Researcher: The target is an IrrE N-terminal-like domain-containing protein from Eubacteriales: MVRLWRIIEREKIKVRYFDLLKENSTLYGLYLFDYLGGPMIFLDKSLPKYPRLHKCVLAEELGHYYTAPRTSIIQVHTSAYINIIMDQDERKALKWATNFLISDKSLFQAYKMGLHTCYDLAEYFDVTEWFLFRKLSFIRARYGNVLRVPEKIF

The starting minibinder is: MPDLWRLIRVEVSPYEYPRPDGRSISTIYEIILDFENVDDPTRLKRRYYRIEIIRGDDGDIDISLLSSRVVPIQ

Predicted starting complex, target first:
């Protein structure tokens, strides 16, 4: 968490909390870039009550900051918890965020220590199980099936 | 069990105007989010956000949520 806020301060990213989840939406965060106004992150106001989810959502929005194309004057990207499938911009942001919070080296080391379930790894790295699941999918894409972690259906 | 909704579309429309003080510019973003029900893809809903960003000539930024609403879509 401290590492994320240090980057946000350094990069002059504006962060604001709003009621994004009103009426049962699954929207926890928005990334907005305006060429004149600069980069902005909007987070659901309930997130501070859930520190692990808060960290994962914030990391994804920062992932949008680093991975969004620089060719657009205005960009909007979202973090929806769970169930977003096949958006390449979302995939790039999650890849950045998962690599930022969980290095490949530290994941392999945790596995060698005997942490072999998504639950155990998520507890060890202090992230949500969904976030850890996405990290594992990026490991599989990069290195193949080198870790034996039972699949979890979300 | 509450319904779960999957985001399937995002649209953003900026509207920019100078404010009456002659020293600041308002940008209003109309953001449209379309959701599909996870268990029934024929059930859709749309959520609107209107976010105002006021930028002064001194570099001050004021950001507020003007409105949000949800409508079912057919």
């Amino acid at each position: 968490m401290v590492r994320l806020w240090r980057i946000i301060e350094r990069e002059k990213i504006k962060v604001r909390y709003f009621d994004l989840l009103k009426e049962n939406s699954t929207l926890y965060g928005l990334y907005l870039f305006d060429y004149l106004g600069g980069p902005m992150i909007f987070l659901d106001k309930s997130l501070p009550k859930y520190p692990r989810l808060h960290k994962c959502v914030l990391a994804e929005e920062l992932g949008h900051y680093y991975t969004a194309p620089r060719t657009s004057i205005i960009q909007v990207h979202t973090s929806a918890y769970i169930n977003i499938i096949m958006d390449q911009d979302e995939r790039k942001a999650l890849k950045w965020a998962t690599n930022f919070l969980i290095s490949d080296k530290s994941l392999f080391q945790a596995y060698k220590m005997g942490l072999h379930t998504c639950y155990d790894l998520a507890e060890y790295f202090d992230v949500t199980e969904w976030f850890l699941f996405r990290k594992l999918s990026f490991i599989r894409a990069r290195y193949g099936n080198v870790l034996r972690v039972p699949e979890k259906i979300f | 069990m509450p319904d779960l909704w999957r985001l399937i579309r995002v649209e953003v429309s900026p509207y920019e105007y100078p404010r009456p003080d002659g020293r600041s510019i308002s940008t209003i973003y109309e953001i449209i989010l379309d959701f599909e029900n996870v268990d029934d893809p024929t059930r859709l809903k749309r959520r609107y956000y209107r976010i105002e960003i006021i930028r002064g000539d001194d570099g001050d930024i004021d950001i507020s949520l003007l409105s949000s609403r949800v409508v079912p879509i057919q």

Modeller: Every structure and every effect on binding here is computed, not measured.

Researcher: Binder Pro14 rests against target Ile74. What does P14V do?

Modeller: It scores level with the starting design, which remains the incumbent, our best so far. Valine also meets Ile74, so the proline ring seems dispensable.

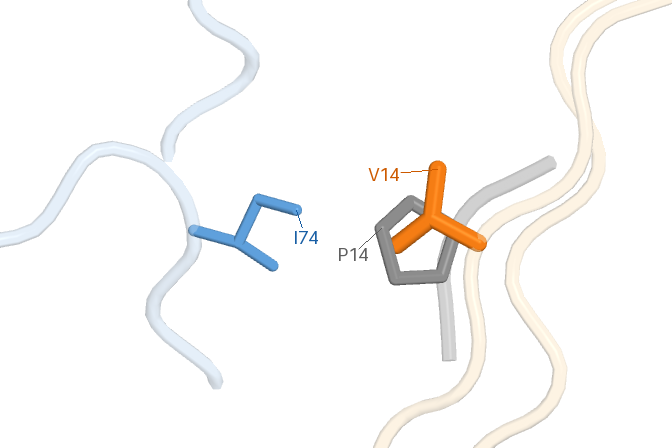
P14V beside target Ile74, with the old side chain gray, the new one orange and the target blue. These views use one predicted model apiece and draw its polar contacts as dashes; the text goes by what most predictions agree on, which may be fewer bonds.

Researcher: Ile31, on the binder's second strand, contacts target Val76. What about I31F?

Modeller: It is predicted to be harmless, without benefit. Phenylalanine keeps Val76 and reaches target Leu32, suggesting room for a larger hydrophobic group.

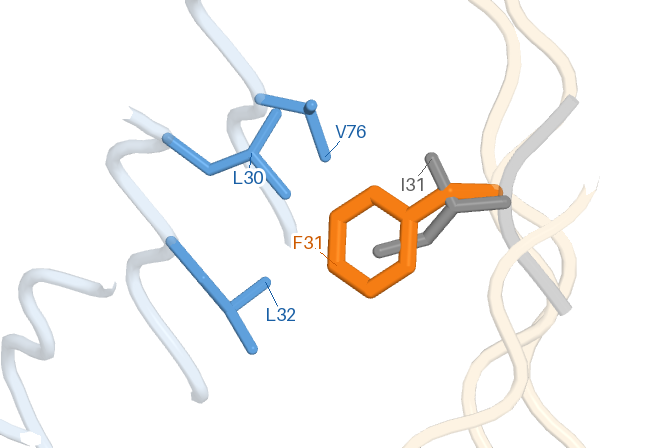
I31F with target Leu30, Leu32 and Val76.

Researcher: And I31A, at that same contact?

Modeller: The calculation disfavors it and cannot place the binder reliably. A lone methyl group may leave too little hydrophobic bulk on this strand.

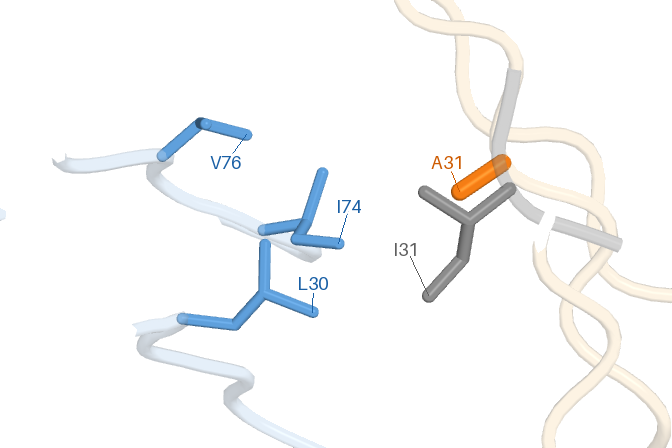
I31A with target Leu30, Ile74 and Val76.

Researcher: How about E16S, V38I and L65F together? Binder Glu16 grazes target Leu36, Val38 has no regular partner, and Leu65 lies against target Phe18.

Modeller: The variant ties with the incumbent. The binder shifts, its Ser16 has no lasting contact, and its Ile38 brushes target Ile82. Phenylalanine still meets Phe18, apparently doing the leucine's job.

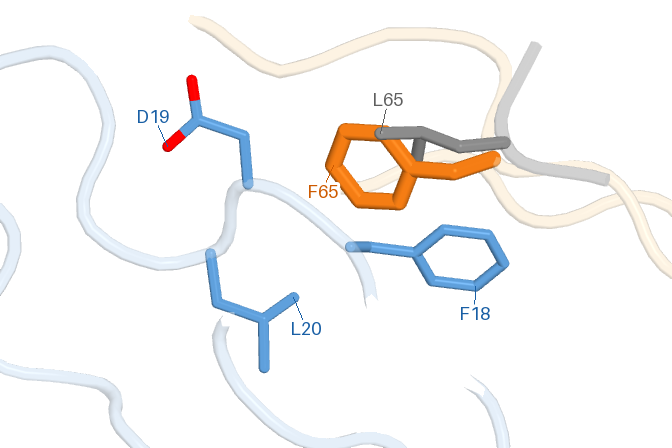
L65F with target Phe18, Asp19 and Leu20.

Researcher: Binder Leu33 only skims target Leu27 and Thr78. What happens with L33W?

Modeller: The calculation has no preference. Tryptophan lies against target Val76 and hydrogen-bonds to its backbone, but binder Arg47 loses its bond to the target Lys22 backbone, perhaps offsetting that.

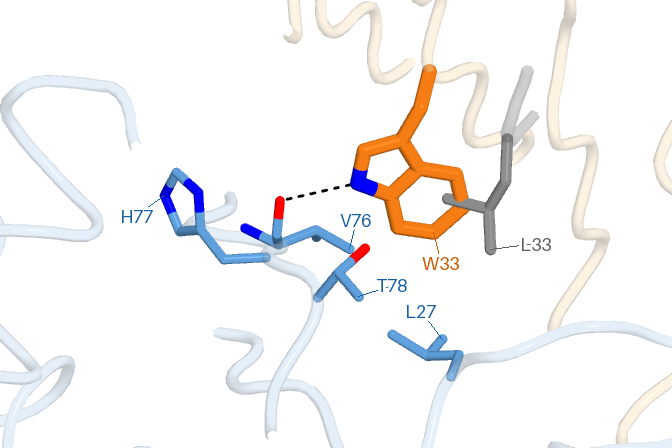
L33W with target Leu27, Val76, His77 and Thr78.

Researcher: What of Y29F, I63M and L65I? Binder Tyr29 contacts target Leu32, Asp34 and Ile74, hydrogen-bonding to the aspartate. On the binder's fourth strand, Ile63 covers target Lys14, Arg16, Phe18, Met40 and Phe42, and Leu65 shares Phe18.

Modeller: This scores far below the incumbent, with no dependable binding geometry. Losing the hydroxyl or reshaping the fourth strand's packing could be responsible, but their effects cannot be separated.

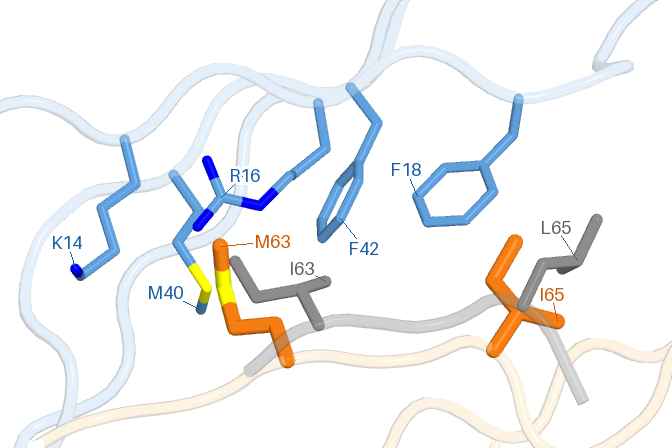
I63M and L65I with target Lys14, Arg16, Phe18, Met40 and Phe42.

Researcher: And L7V, V38S and I51T? Binder Leu7 grazes target Thr78, Val38 sits unengaged in a loop, and Ile51 meets target Phe42.

Modeller: The combination is predicted to be harmful, and its placement is uncertain. A polar threonine may suit Phe42 poorly, though that substitution is not isolated.

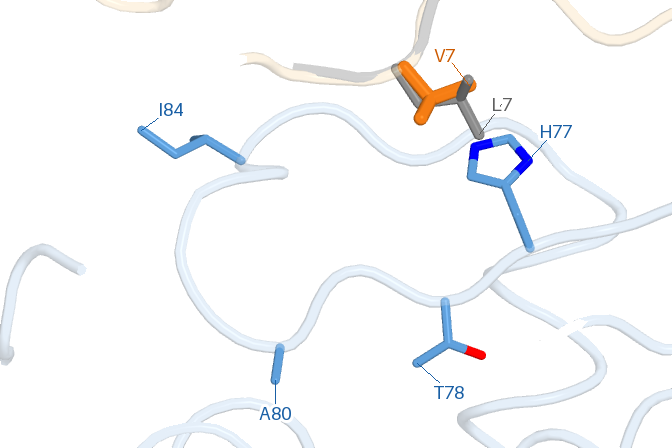
L7V with target His77, Thr78, Ala80 and Ile84.

Researcher: What about L7Y, L33S and F35H? Both binder leucines lightly touch target Thr78, Leu33 also skims target Leu27, and Phe35 has no consistent contact.

Modeller: They are disfavored, leaving no trustworthy contacts to read. Making two second-strand positions more polar might weaken the binder's hydrophobic face, or the tyrosine might crowd it.

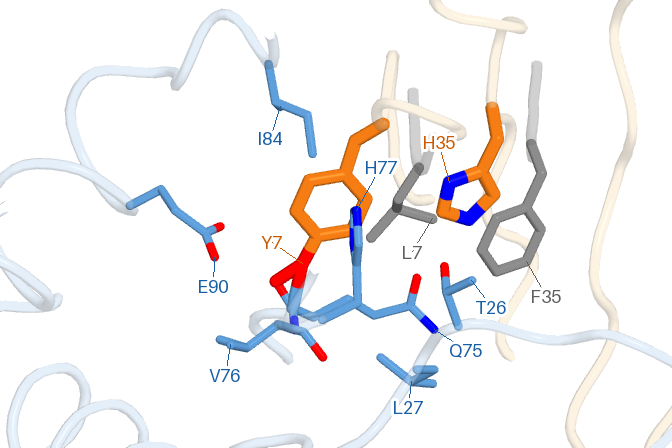
L7Y and F35H with target residues including Thr26, Leu27, Val76 and Ile84.

Researcher: Y29M alone replaces the binder tyrosine lying against target Leu32, Asp34 and Ile74. How does it fare?

Modeller: It is strongly disfavored, and no convincing complex emerges. Methionine is hydrophobic but lacks both ring and hydroxyl, so hydrophobicity alone seems insufficient.

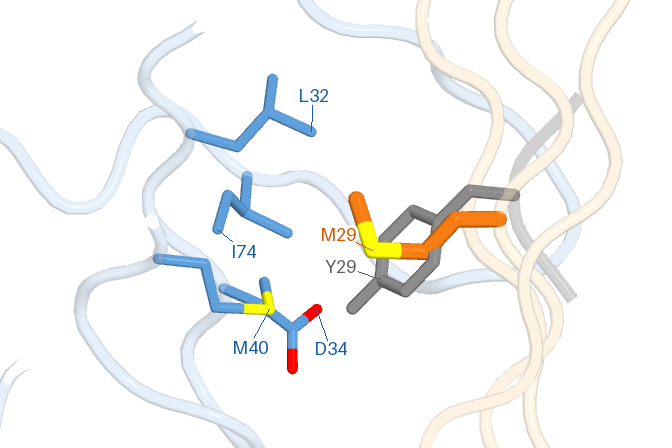
Y29M with target Leu32, Asp34, Met40 and Ile74.

Researcher: And W5Y, R55D and V70D? Binder Trp5 has no stable partner, Arg55 brushes target Leu36, and Val70 leans on target Glu23.

Modeller: Together they are predicted to be harmless, and the incumbent stays. The binder shifts, with Tyr5 grazing target Thr26 and Ile82, and Asp55 meeting target Leu36. Binder Asp70 leaves Glu23, plausibly through charge repulsion, while new packing elsewhere may compensate.

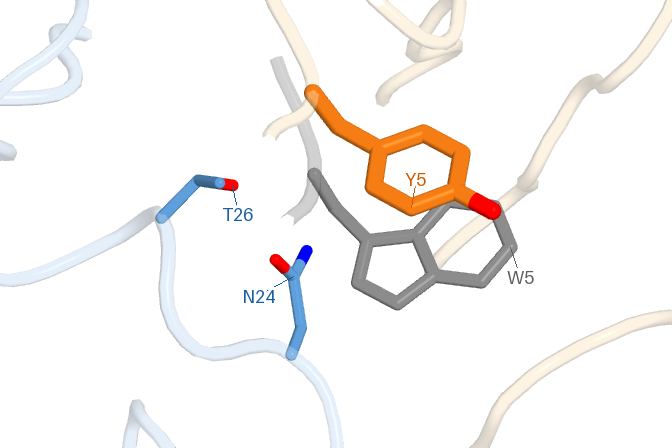
W5Y with target Asn24 and Thr26.

Researcher: Back at binder Ile31, against target Val76, what does I31V do?

Modeller: It scores about the same, although valine makes no persistent target contact. That contact therefore cannot readily explain alanine's penalty. Valine, isoleucine and phenylalanine may all support the binder's strand better.

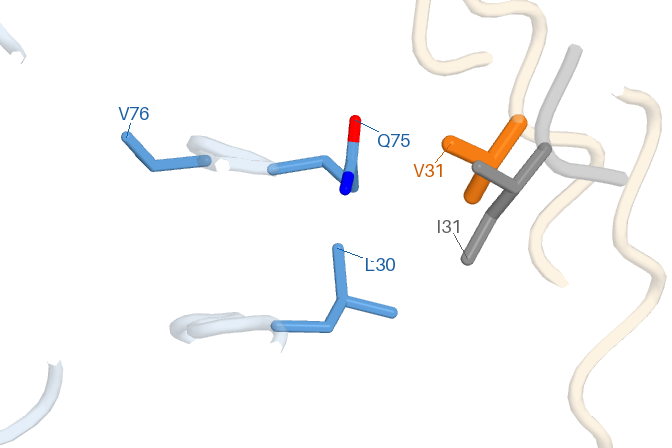
I31V with target Leu30, Gln75 and Val76.

Researcher: And Y29A, where the tyrosine meets target Leu32, Asp34 and Ile74?

Modeller: It is predicted to be very harmful, with no reliable docking. Alanine offers neither the ring's surface nor a hydrogen bond to Asp34, reinforcing the idea that tyrosine is an anchor.

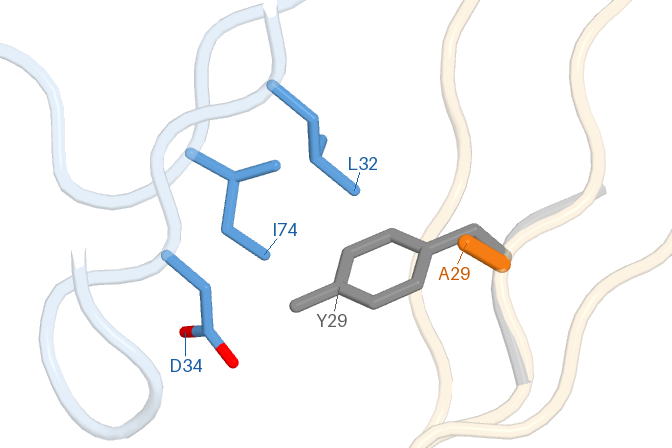
Y29A laid onto the incumbent's pose, with target Leu32, Asp34 and Ile74.

Researcher: Arg47, on the binder's third strand, lies against target Lys22 and hydrogen-bonds to its backbone. What about R47V?

Modeller: It scores far above the incumbent and replaces it. Valine settles against target Ser25. Binder Lys45 gains hydrogen bonds to target Thr26 and the Ser25 backbone, and binder Tyr49 also bonds to Ser25. A short, uncharged side chain probably lets its neighbors fit this target loop more closely.

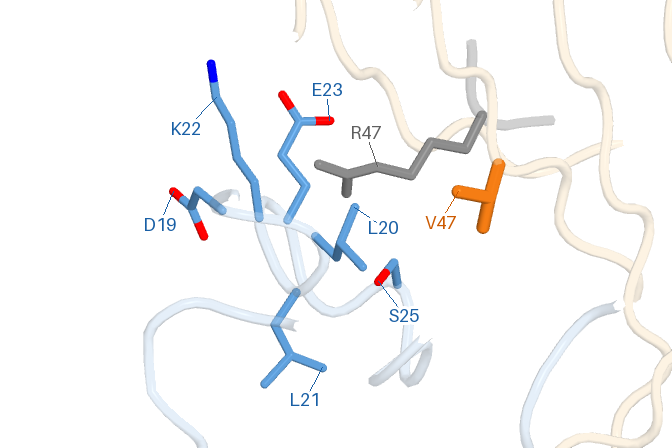
R47V with target residues including Lys22, Glu23 and Ser25.

Researcher: With Val47 carried forward, binder Glu16 just reaches target Tyr35. What does E16R do?

Modeller: The calculation is indifferent, so the incumbent stands. Arginine forms a salt bridge with target Asp34 and contacts target Leu36, which binder Arg55 gives up. That exchange, or the cost of desolvating charges, may cancel any gain.

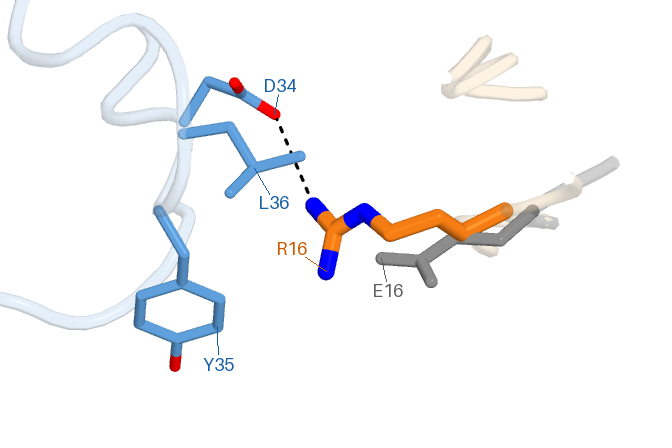
E16R with target Asp34, Tyr35 and Leu36.

Researcher: How about L7A, F35N and I53V? Binder Leu7 now lacks a regular contact, Phe35 skims target Ser25 and Leu27, and Ile53 meets target Asp34 and Met40.

Modeller: This scores below the incumbent. Binder Ala7 brushes target Thr26, Asn35 hydrogen-bonds to it, and Val53 keeps both partners. However, binder Lys45 loses its bonds to the target loop, and binder Tyr49 leaves target Leu30. Those losses may outweigh the new contacts.

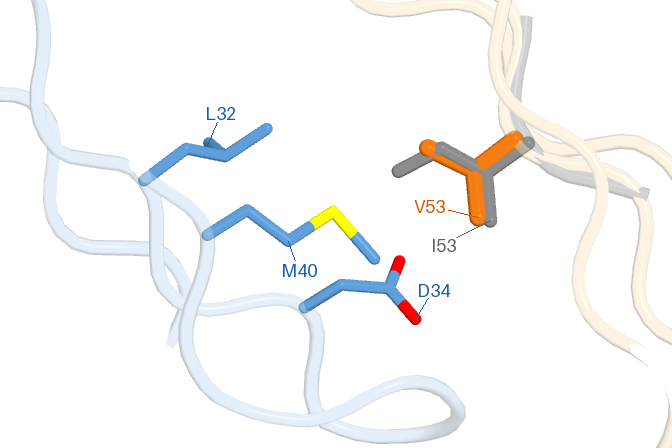
I53V with target Leu32, Asp34 and Met40.

Researcher: And E16R, I53V and V70S? Binder Glu16 grazes target Tyr35, and Ile53 meets target Asp34 and Met40. Binder Val70 contacts target Glu23 and Ser25, its backbone hydrogen-bonding to Glu23.

Modeller: The calculation favors this variant, making it the incumbent. Binder Arg16 again pairs with target Asp34 and touches Leu36. Val53 only brushes target Met40, and Ser70 skims target Glu23, Asn24 and Ser25. Binder Leu4, Tyr29 and Ile51 gain contacts with target Ile84, Met40 and Phe18, respectively, while binder Lys45 loses its loop bonds and Leu33 leaves target Leu27. The smaller side chains may let the sheet settle differently, but no single substitution can take the credit.

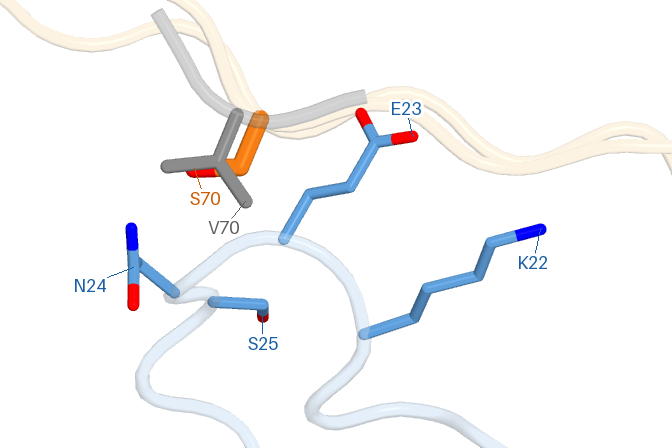
V70S with target Lys22, Glu23, Asn24 and Ser25.

Researcher: Which design is best overall?

Modeller: That last variant, carrying E16R, R47V, I53V and V70S, scores far above the start and has a confidently predicted interface. Its sequence is: MPDLWRLIRVEVSPYRYPRPDGRSISTIYEIILDFENVDDPTRLKRVYYRIEVIRGDDGDIDISLLSSRSVPIQ

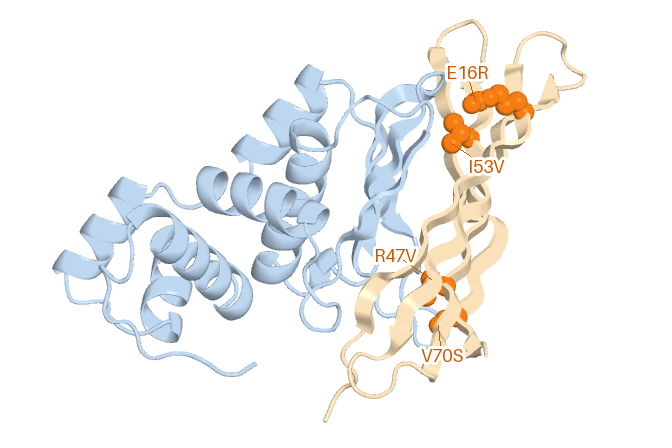
The final complex, with the target pale blue, the binder pale orange, and E16R, R47V, I53V and V70S as orange spheres.

Researcher: So what does this target want from a binder?

Modeller: The predictions favor a largely hydrophobic sheet with tyrosine at position 29, packing among target Leu32, Met40 and Ile74 and hydrogen-bonding to Asp34. In the best design, binder Val10, Val12 and Ile31 cover target Val76, while binder Ile51, Ile63 and Leu65 surround target Phe18. Binder Leu4 and Trp5 engage the target loop from Asn83 to Ile85.

Valine is strongly preferred to arginine at binder position 47, near where Tyr49 bonds to target Leu20 and Ser25. Arginine at 16 is favored only in combination, with smaller residues at 53 and 70. Avoid methionine or alanine at 29 and alanine at 31. Be wary of polar residues at 33, 35 and 51, although that evidence comes only from combined substitutions.